The target was a response regulator receiver domain-containing protein from Desulfocapsaceae.

Target sequence: MKKLLYIEDNEAIRDLVRLILARRNDIEMFEAETGSEGIHLAFTIAPDIILVDITLPDMTGNEVLKQLREQVKTATIPAIAISGNGIDDTRHSSPGFDAYLEKPVNITSIYTTIDSLLS

Starting nanobody, numbered sequentially along the chain: QVQLVESGGGLVQPGGSLRLSCAASGIEFEDNLMGWYRQAPGKQRELVARSIGPDFTNYADSVKGRFTISRDNDKSTVYLQMNSLKPEDTAVYYCNIIVFDEKKQTYEESWGQGTQVTVSS

The two are predicted to dock like this:
């Protein structure tokens, strides 16, 4: 059982992603609605992978990644950025993520990216 | 603009069946999360069923085995087949869809007007 932390303030897309990942018997999903909550949960649950929205109510996804990388317990956890912007634009403005996904989310892209980073 | 129109509600006896329809317009009808919710008098709106497609469905415990959500992409329509209906299934049933709003760069919900289902002797 792998633990996935999804940091996203929009309930609608959290519902969408939750249903997409519900088919994965090998993944237990955890959710956070703010960057601060996400960083706290990452430290307490030590997820195997983190999915981070770039736009959060209290900070950017960049700041979430920066804080995760500053703590030994969370520094090596694979992190995926999700943004409404194109992948190349996000990679430029928010460097350092292990992978990049754009909205609207695609089931195949999510699964492929998660599997690549967990293997 | 996304528009949702429910139909198929009505009065039915306990043990009976109804098929609700929700016709969607103003979007490309693929890979959207669509669902059925219901609200009984004096209660909060609750999830009944939701789906992206046949392999990605979720049902409330109270309706599992009795209700089936399905979709017809050619008609841009989602259905709720309700079998073995009980008086506690009485409610206004709402269709909803989650779509990505390109202007706001975020996901939004859209709701239909609702259709009344009454299960009574």
């Amino acid at each position: 059982m792998k633990k996935l932390l999804y940091i996203e303030d929009n309930e609608a897309i959290r519902d969408l992603v939750r249903l997409i990942l519900a088919r994965r018997n090998d993944i237990e999903m955890f959710e956070a609605e703010t960057g601060s909550e996400g960083i706290h949960l990452a430290f307490t649950i030590a997820p195997d992978i983190i999915l981070v929205d770039i736009t959060l109510p209290d900070m950017t996804g960049n700041e979430v990644l920066k804080q995760l990388r500053e703590q030994v317990k969370t520094a090596t956890i694979p992190a995926i950025a999700i943004s409404g912007n194109g992948i190349d634009d996000t990679r430029h403005s928010s460097p350092g993520f292990d992978a990049y996904l754009e909205k609207p989310v695609n089931i195949t892209s999510i699964y492929t990216t998660i599997d690549s980073l967990l293997s | 603009q996304v528009q949702l129109v429910e139909s198929g509600g009505g009065l039915v006896q306990p043990g009976g069946s109804l098929r609700l329809s929700c016709a969607a317009s103003g979007i490309e009808f693929e890979d959207n999360l669509m669902g059925w919710y219901r609200q009984a008098p004096g209660k909060q709106r609750e999830l009944v069923a939701r789906s992206i497609g046949p392999d990605f469905t979720n049902y409330a415990d109270s309706v599992k085995g009795r209700f089936t959500i399905s979709r017809d992409n050619d008609k841009s329509t989602v259905y709720l087949q309700m079998n073995s209906l009980k008086p506690e299934d009485t409610a206004v049933y709402y269709c909803n869809i989650i779509v990505f709003d390109e202007k706001k760069q975020t996901y939004e919900e859209s709701w239909g007007q609702g259709t009344q289902v009454t299960v009574s002797s």

All structures and binding effects described here were predicted by computation, and none were measured.

## Design 1: Q105R

The Q105R swap in the binder's CDR3 was predicted to improve binding. Glutamine had rested against G84 in a target loop, whereas arginine formed a hydrogen bond to that residue's backbone. Its long side chain and hydrogen-donating tip probably suited the exposed backbone of a glycine. Binder L33 also gained contact with target L19. Q105R was carried forward.

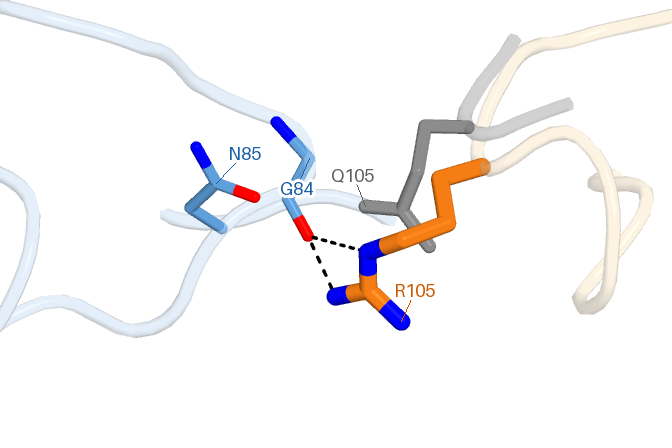
Binder swap Q105R near target G84 and N85, with the old side chain in gray, the new one in orange and target residues in blue. Here and below, any dashes link polar atoms that lie close in one sampled model; the text follows the consensus of the predictions, so the two can differ.

## Design 2: F100Y

F100Y, also in CDR3, was predicted to be tolerated, with little change from the best design so far. Tyrosine lay against target K103 and P104 just as phenylalanine had, suggesting that the shared ring mattered and the added hydroxyl offered little. Binder R105 moved its hydrogen bond from target G84 to N85, and binder L33 lost contact with target L19. F100 was retained.

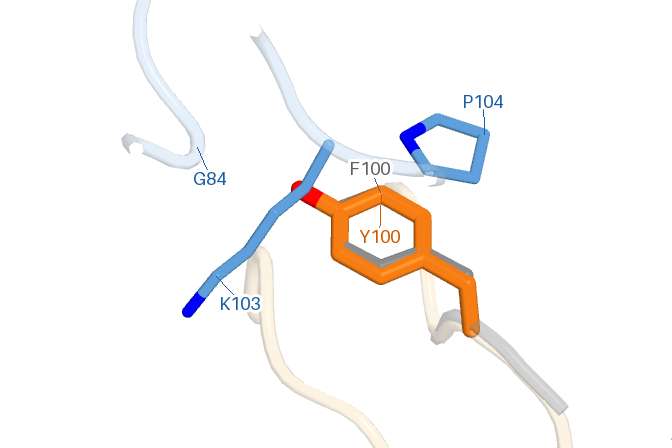
Binder swap F100Y with target G84, K103 and P104.

## Design 3: F56L+R105H

A large predicted loss followed F56L+R105H. In CDR2, F56 had covered the target's helical residues I20, R23, I107 and Y111, but the smaller leucine reached only R23 and I107. The neighbouring binder residue D55 also lost its packing and salt bridge with target R23. In CDR3, histidine kept the hydrogen bond to the backbone of target G84 and lay against that residue. Reduced coverage of the hydrophobic surface was a plausible cause, although the effects of the two swaps could not be separated. Neither was kept.

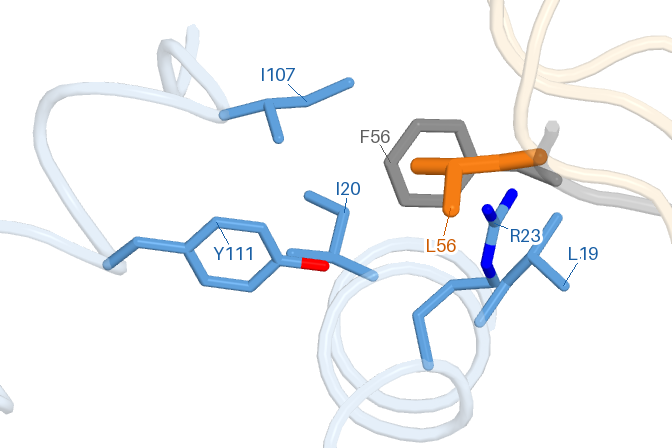
Binder swap F56L with target L19, I20, R23, I107 and Y111.

## Design 4: G53N

G53N in CDR2 was predicted to be advantageous. Glycine had made no steady contact with the target, and asparagine only grazed target I107, while binder D55 lost its packing and salt bridge with target R23. These contacts did not explain the gain; an effect on the shape of the loop was one possibility. G53N joined Q105R in the best design so far.

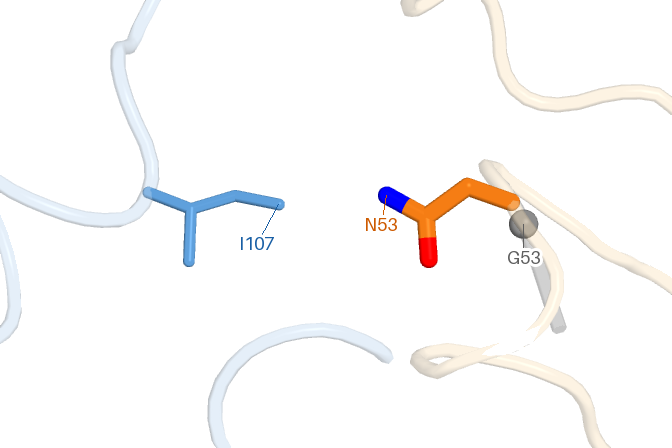
Binder swap G53N beside target I107.

## Design 5: L33F

L33F in CDR1 was predicted to impair binding severely. Leucine had fitted against D15, L16 and L19 along a target helix, whereas phenylalanine touched only L16. The backbone hydrogen bond from binder Y107 to target N10 also disappeared. Binder R50 no longer sat near the like-charged target R18, but any relief was evidently insufficient. The bulkier, rigid ring probably disturbed the seating of the binder on the helix, and L33 was retained.

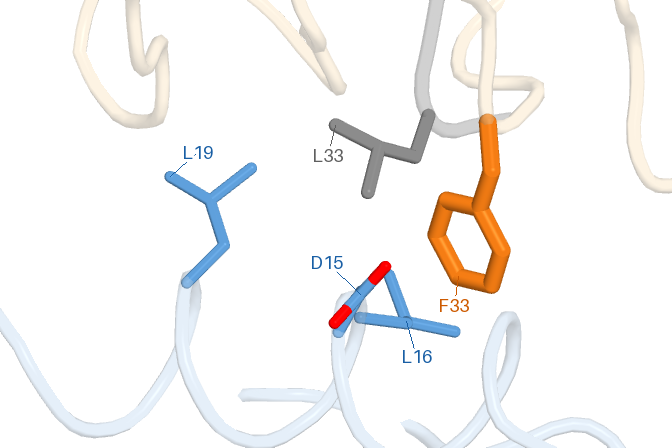
Binder swap L33F with target D15, L16 and L19.

## Design 6: F100L

F100L in CDR3 produced a large predicted loss. Phenylalanine had lain against K103 and P104 in a target loop, but with leucine the binder could not be placed reliably on the target. A flat aromatic ring stacks well on proline and on the hydrocarbon stem of lysine, and a shorter, branched side chain probably could not supply that surface. The swap was discarded.

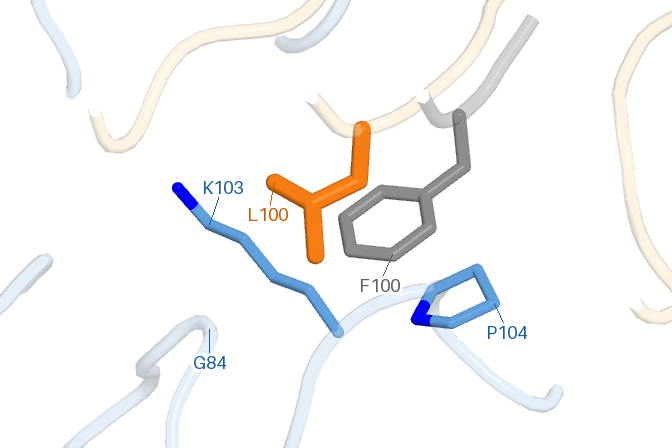
Binder swap F100L with target G84, K103 and P104.

## Design 7: Y107I

The CDR3 swap Y107I was predicted to be highly damaging. The binder's tyrosine had packed against target I13, L16, K103 and P104, with its hydroxyl bonded to the backbone of target V105 and its own backbone bonded to target N10. Isoleucine yielded no dependable model of the complex. Although hydrophobic, it lacked the reach, ring and hydroxyl that apparently let tyrosine span the target's helix and loop. Y107 stayed.

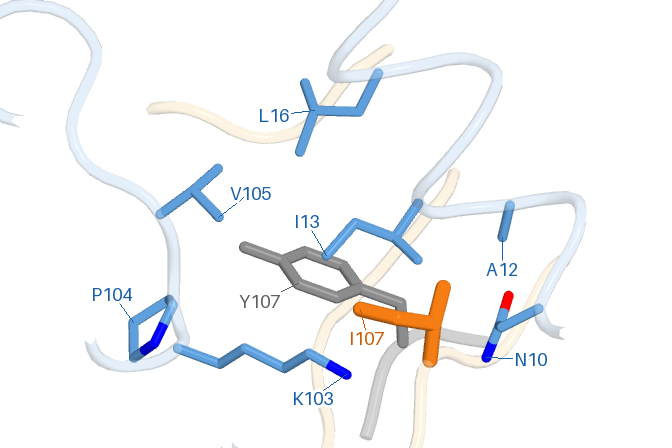
Binder swap Y107I, laid onto the earlier design's pose, with target N10, A12, I13, L16, K103, P104 and V105.

## Design 8: F100M

F100M was likewise predicted to impair binding greatly. Where phenylalanine had contacted target K103 and P104, methionine left the binder's position uncertain. Methionine is longer and more flexible than leucine, yet it fared similarly. Together with the tolerance of tyrosine, this suggested that the site required an aromatic ring and that hydrophobicity alone was not enough. F100 was again retained.

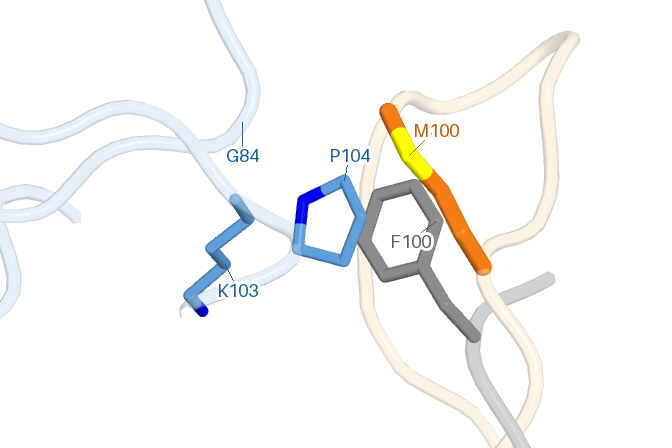
Binder swap F100M with target G84, K103 and P104.

## Design 9: V99H

V99H in CDR3 gave a predicted gain. Neither valine nor histidine made steady contact with the target, so the contacts offered no explanation. The position lay between binder I98 and F100, both of which touched the target, and an indirect effect on the loop was conceivable. The best design so far now carried Q105R+G53N+V99H.

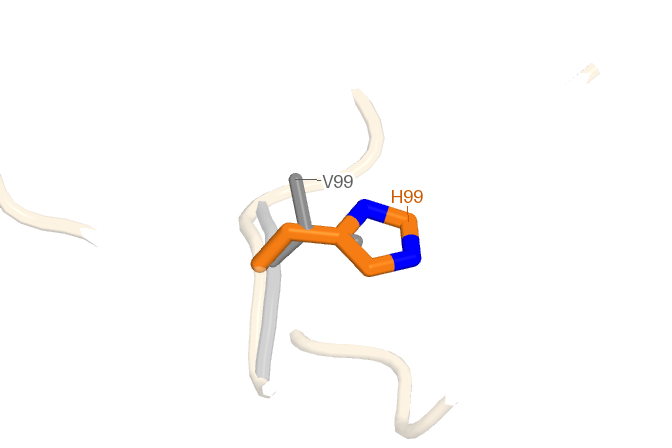
Binder swap V99H, with no target residue close enough to be drawn.

## Design 10: I98M

I98M in CDR3 was predicted to be very damaging. Isoleucine had sat on target A12 and D15, while methionine contacted A12, I13 and L16, and binder E109 also came to rest on A12. However, binder L33 lost target D15 and L19, and binder Y107 lost its backbone hydrogen bond to target N10. The longer side chain appeared to gain its new contacts by displacing its neighbours, so I98 was kept.

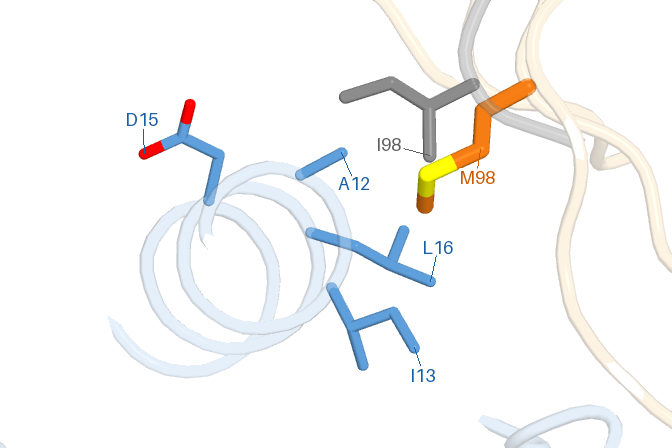
Binder swap I98M with target A12, I13, D15 and L16.

## Design 11: N53F+D55G

The CDR2 pair N53F+D55G was predicted to impair binding. Phenylalanine packed against target I107, which asparagine had only brushed, and glycine preserved the backbone hydrogen bond that aspartate had made to target R23. Binder L33 lost contact with target D15. These modest changes did not clearly account for the loss. Glycine may have loosened the loop, or phenylalanine may have strained it, but neither swap was examined alone. Both were dropped.

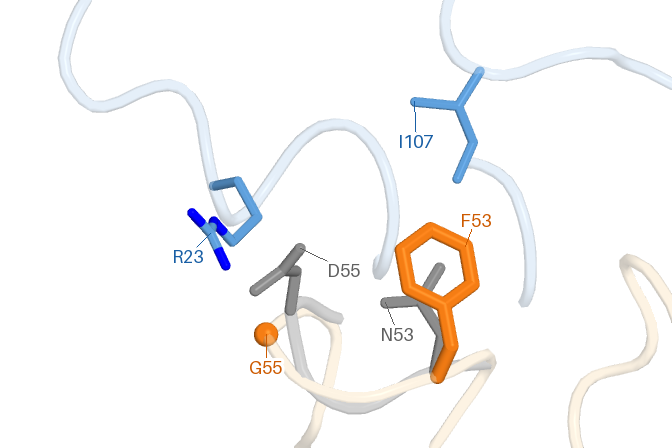
Binder swaps N53F+D55G with target R23 and I107.

## Design 12: I52Y

I52Y in CDR2 left predicted binding essentially unchanged. Isoleucine had contacted target L16, L19 and I20; tyrosine kept L16 and exchanged the others for target I107. Binder L33 again lost target D15. The hydrophobic patch seemed able to accept either side chain, with one set of contacts roughly offsetting the other. I52 remained in the best design so far.

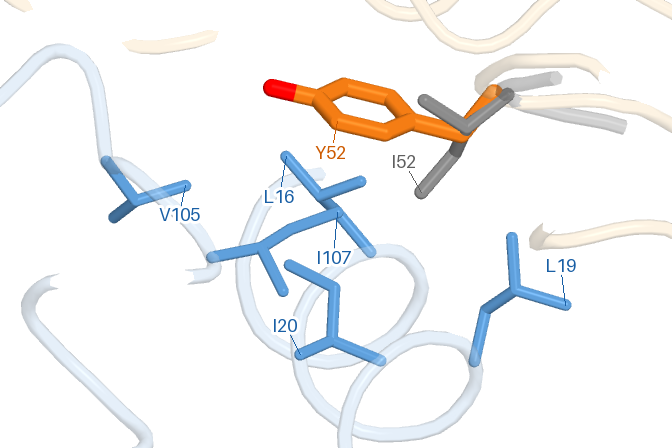
Binder swap I52Y with target L16, L19, I20, V105 and I107.

## Design 13: F100E+Y107R

F100E+Y107R brought a large predicted loss. Both original CDR3 rings had lain against target K103 and P104, with binder Y107 also reaching target I13 and L16, and their replacement left no credible binding arrangement. Glutamate could in principle pair with target K103, but charged groups were probably poor substitutes on this largely nonpolar surface. The loss could not be divided between the swaps, and neither was kept.

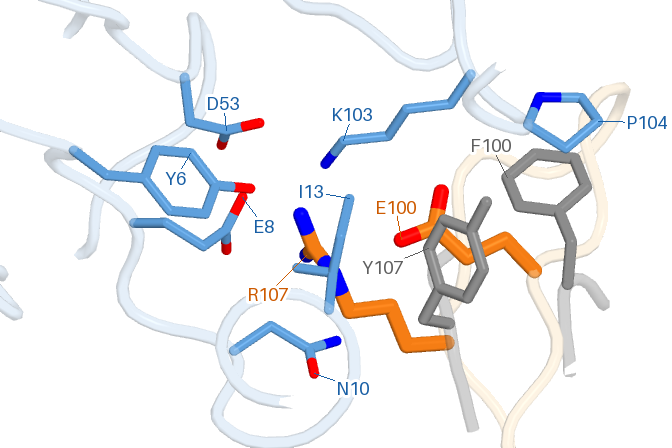
Binder swaps F100E+Y107R, laid onto the earlier design's pose, with target Y6, E8, N10, I13, D53, K103 and P104.

## Design 14: R50N+F100L

R50N+F100L was predicted to impair binding severely. Binder R50 in CDR2 had been close to the similarly charged target R18, so a neutral asparagine might have eased repulsion. However, the ring that contacted target K103 and P104 was also removed, and the complex could not be modelled with confidence. F100L alone had caused a comparable loss in design 6, which left the effect of R50N unknown. The pair was discarded.

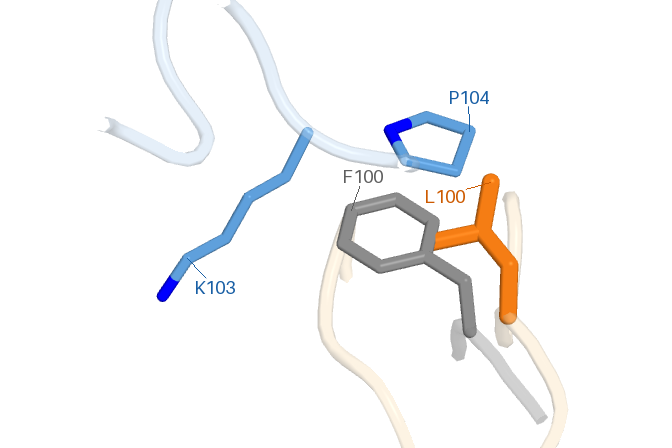
Binder swap F100L, laid onto the earlier design's pose, with target K103 and P104.

## Design 15: F100L

F100L alone, this time in a binder carrying V99H, was again predicted to be highly damaging. Without the phenylalanine against target K103 and P104, no reliable placement emerged. The advantageous histidine next door therefore did not appear to relax the need for a ring, and the best design so far was unchanged.

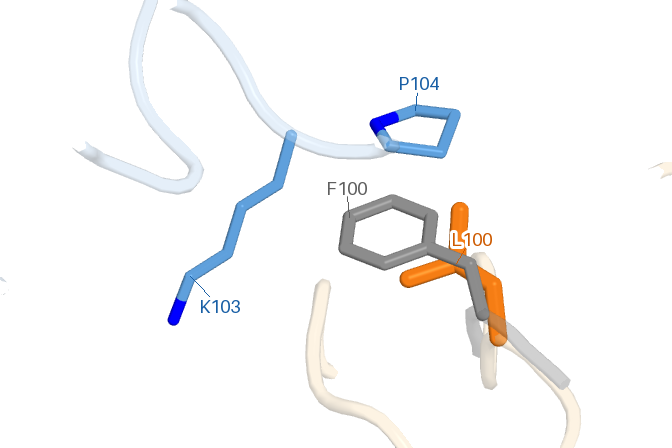
Binder swap F100L beside target K103 and P104.

## Design 16: F100Y+Y107F

A large predicted loss resulted from F100Y+Y107F. Both CDR3 positions remained aromatic, yet the binder's placement became uncertain. Phenylalanine at binder position 107 lacked the hydroxyl that had bonded to the backbone of target V105. Because F100Y had been tolerated in design 2, that missing hydroxyl was the likelier cause, although Y107F was not examined alone and the rest of the binder had since changed. Neither swap was carried forward.

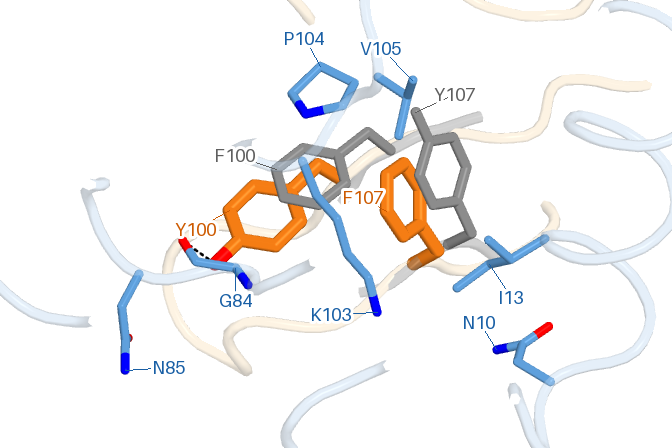
Binder swaps F100Y+Y107F with target N10, I13, G84, N85, K103, P104 and V105.

## Design 17: Y107T

Y107T was predicted to impair binding greatly, and it gave no trustworthy model of the complex. Threonine has a hydroxyl, but on a side chain probably too short to reach the backbone of target V105 or to cover target I13, L16, K103 and P104 as tyrosine had. The site seemed to need the hydroxyl held at the end of a ring. Y107 was retained.

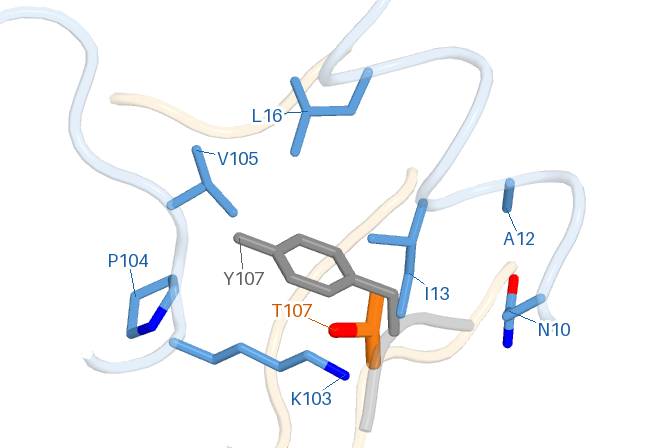
Binder swap Y107T with target N10, A12, I13, L16, K103, P104 and V105.

## Design 18: Y107D

Y107D also gave a large predicted loss. Aspartate contacted target I13 and formed a salt bridge with target K103, but tyrosine's packing on L16 and P104 and its hydrogen bonds to N10 and V105 were gone. Binder L33 lost target D15 and L19, and binder R105 lost a salt bridge with target E102. New contacts from binder F100 to target G84 and from binder R105 to target N85 did not compensate. A charge pair apparently could not replace tyrosine's close fit, and the swap was dropped.

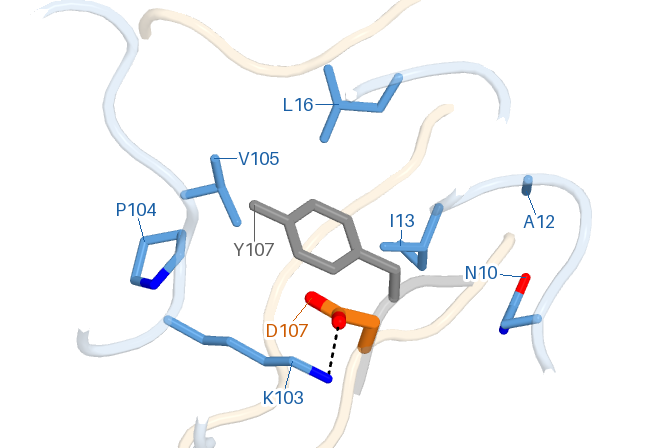
Binder swap Y107D with target N10, A12, I13, L16, K103, P104 and V105.

## Design 19: N58E+T106E

N58E+T106E was predicted to improve binding. In CDR3, threonine had only skimmed target N10, whereas glutamate packed against N10 and K103, made a hydrogen bond to N10 and formed a salt bridge with K103. It also approached the like-charged target E8 and D53, and binder L33 lost target D15. In CDR2, position 58 made only marginal contact with target L19 before and after the swap. The contacts pointed to T106E, which engaged the lysine while leaving both neighbouring rings in place, but its contribution was not isolated. Both swaps were kept.

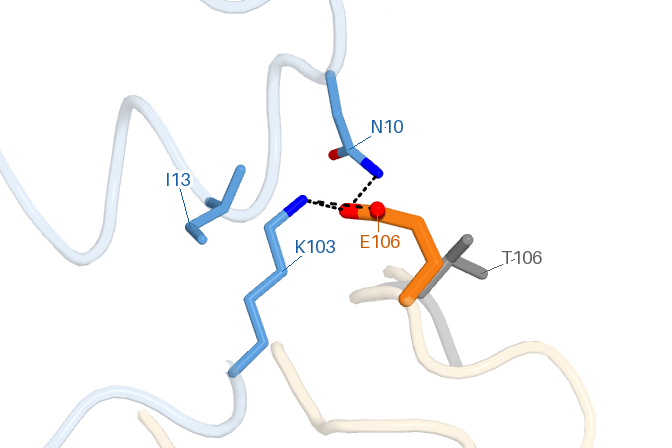
Binder swap T106E with target N10, I13 and K103.

## The best design overall

Design 19 was the best overall, combining G53N+N58E+V99H+Q105R+T106E. It showed a large predicted gain over the starting nanobody, and its interface was modelled with confidence.

Final sequence: QVQLVESGGGLVQPGGSLRLSCAASGIEFEDNLMGWYRQAPGKQRELVARSINPDFTEYADSVKGRFTISRDNDKSTVYLQMNSLKPEDTAVYYCNIIHFDEKKREYEESWGQGTQVTVSS

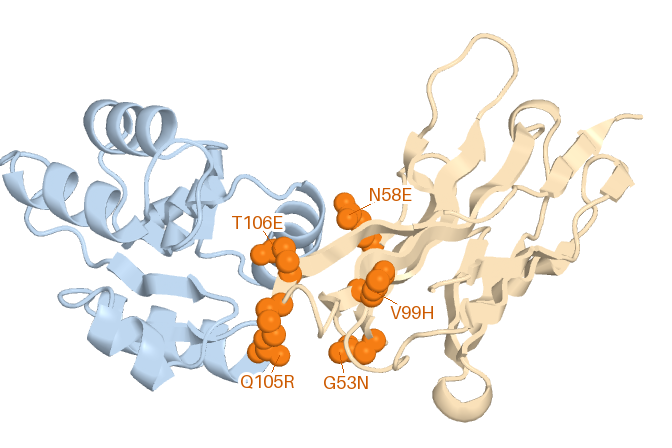
The whole final complex, with the target in pale blue, the binder in pale orange and side chains that differ from the start as orange spheres.

## What the predictions favored

The predictions favored two aromatic CDR3 residues against target K103 and P104. Binder position 107 called for tyrosine, which also covered target I13 and L16 and made hydrogen bonds to target N10 and V105. Every design that replaced it suffered a large predicted loss. Binder position 100 accepted phenylalanine or tyrosine, but not leucine or methionine.

On the target's helices, the preference was for hydrophobic side chains of suitable shape. Binder L33 fitted target L16 and L19, and binder I98 fitted target A12 and D15; a bulkier side chain at the first or a longer one at the second was predicted to be very damaging. Binder position 52 took isoleucine or tyrosine. Binder F56 covered target I20, R23, I107 and Y111, and a large ring looked preferable there, though it was only changed as part of a pair.

Long, charged side chains were favored beside this core. In the final model, binder R105 bonded to the backbones of target G84 and K103 and paired with target E102, while binder E106 engaged target N10 and K103. Binder N53 and H99 brought predicted gains that their contacts did not explain. Like charges remained close between binder R50 and target R18, binder E109 and target D15, and binder E106 and target E8 and D53, and the value of removing them was not established. Overall, the predictions favored adding polar contacts around the core and avoiding swaps that crowded the helix or traded an aromatic ring for a smaller or charged side chain.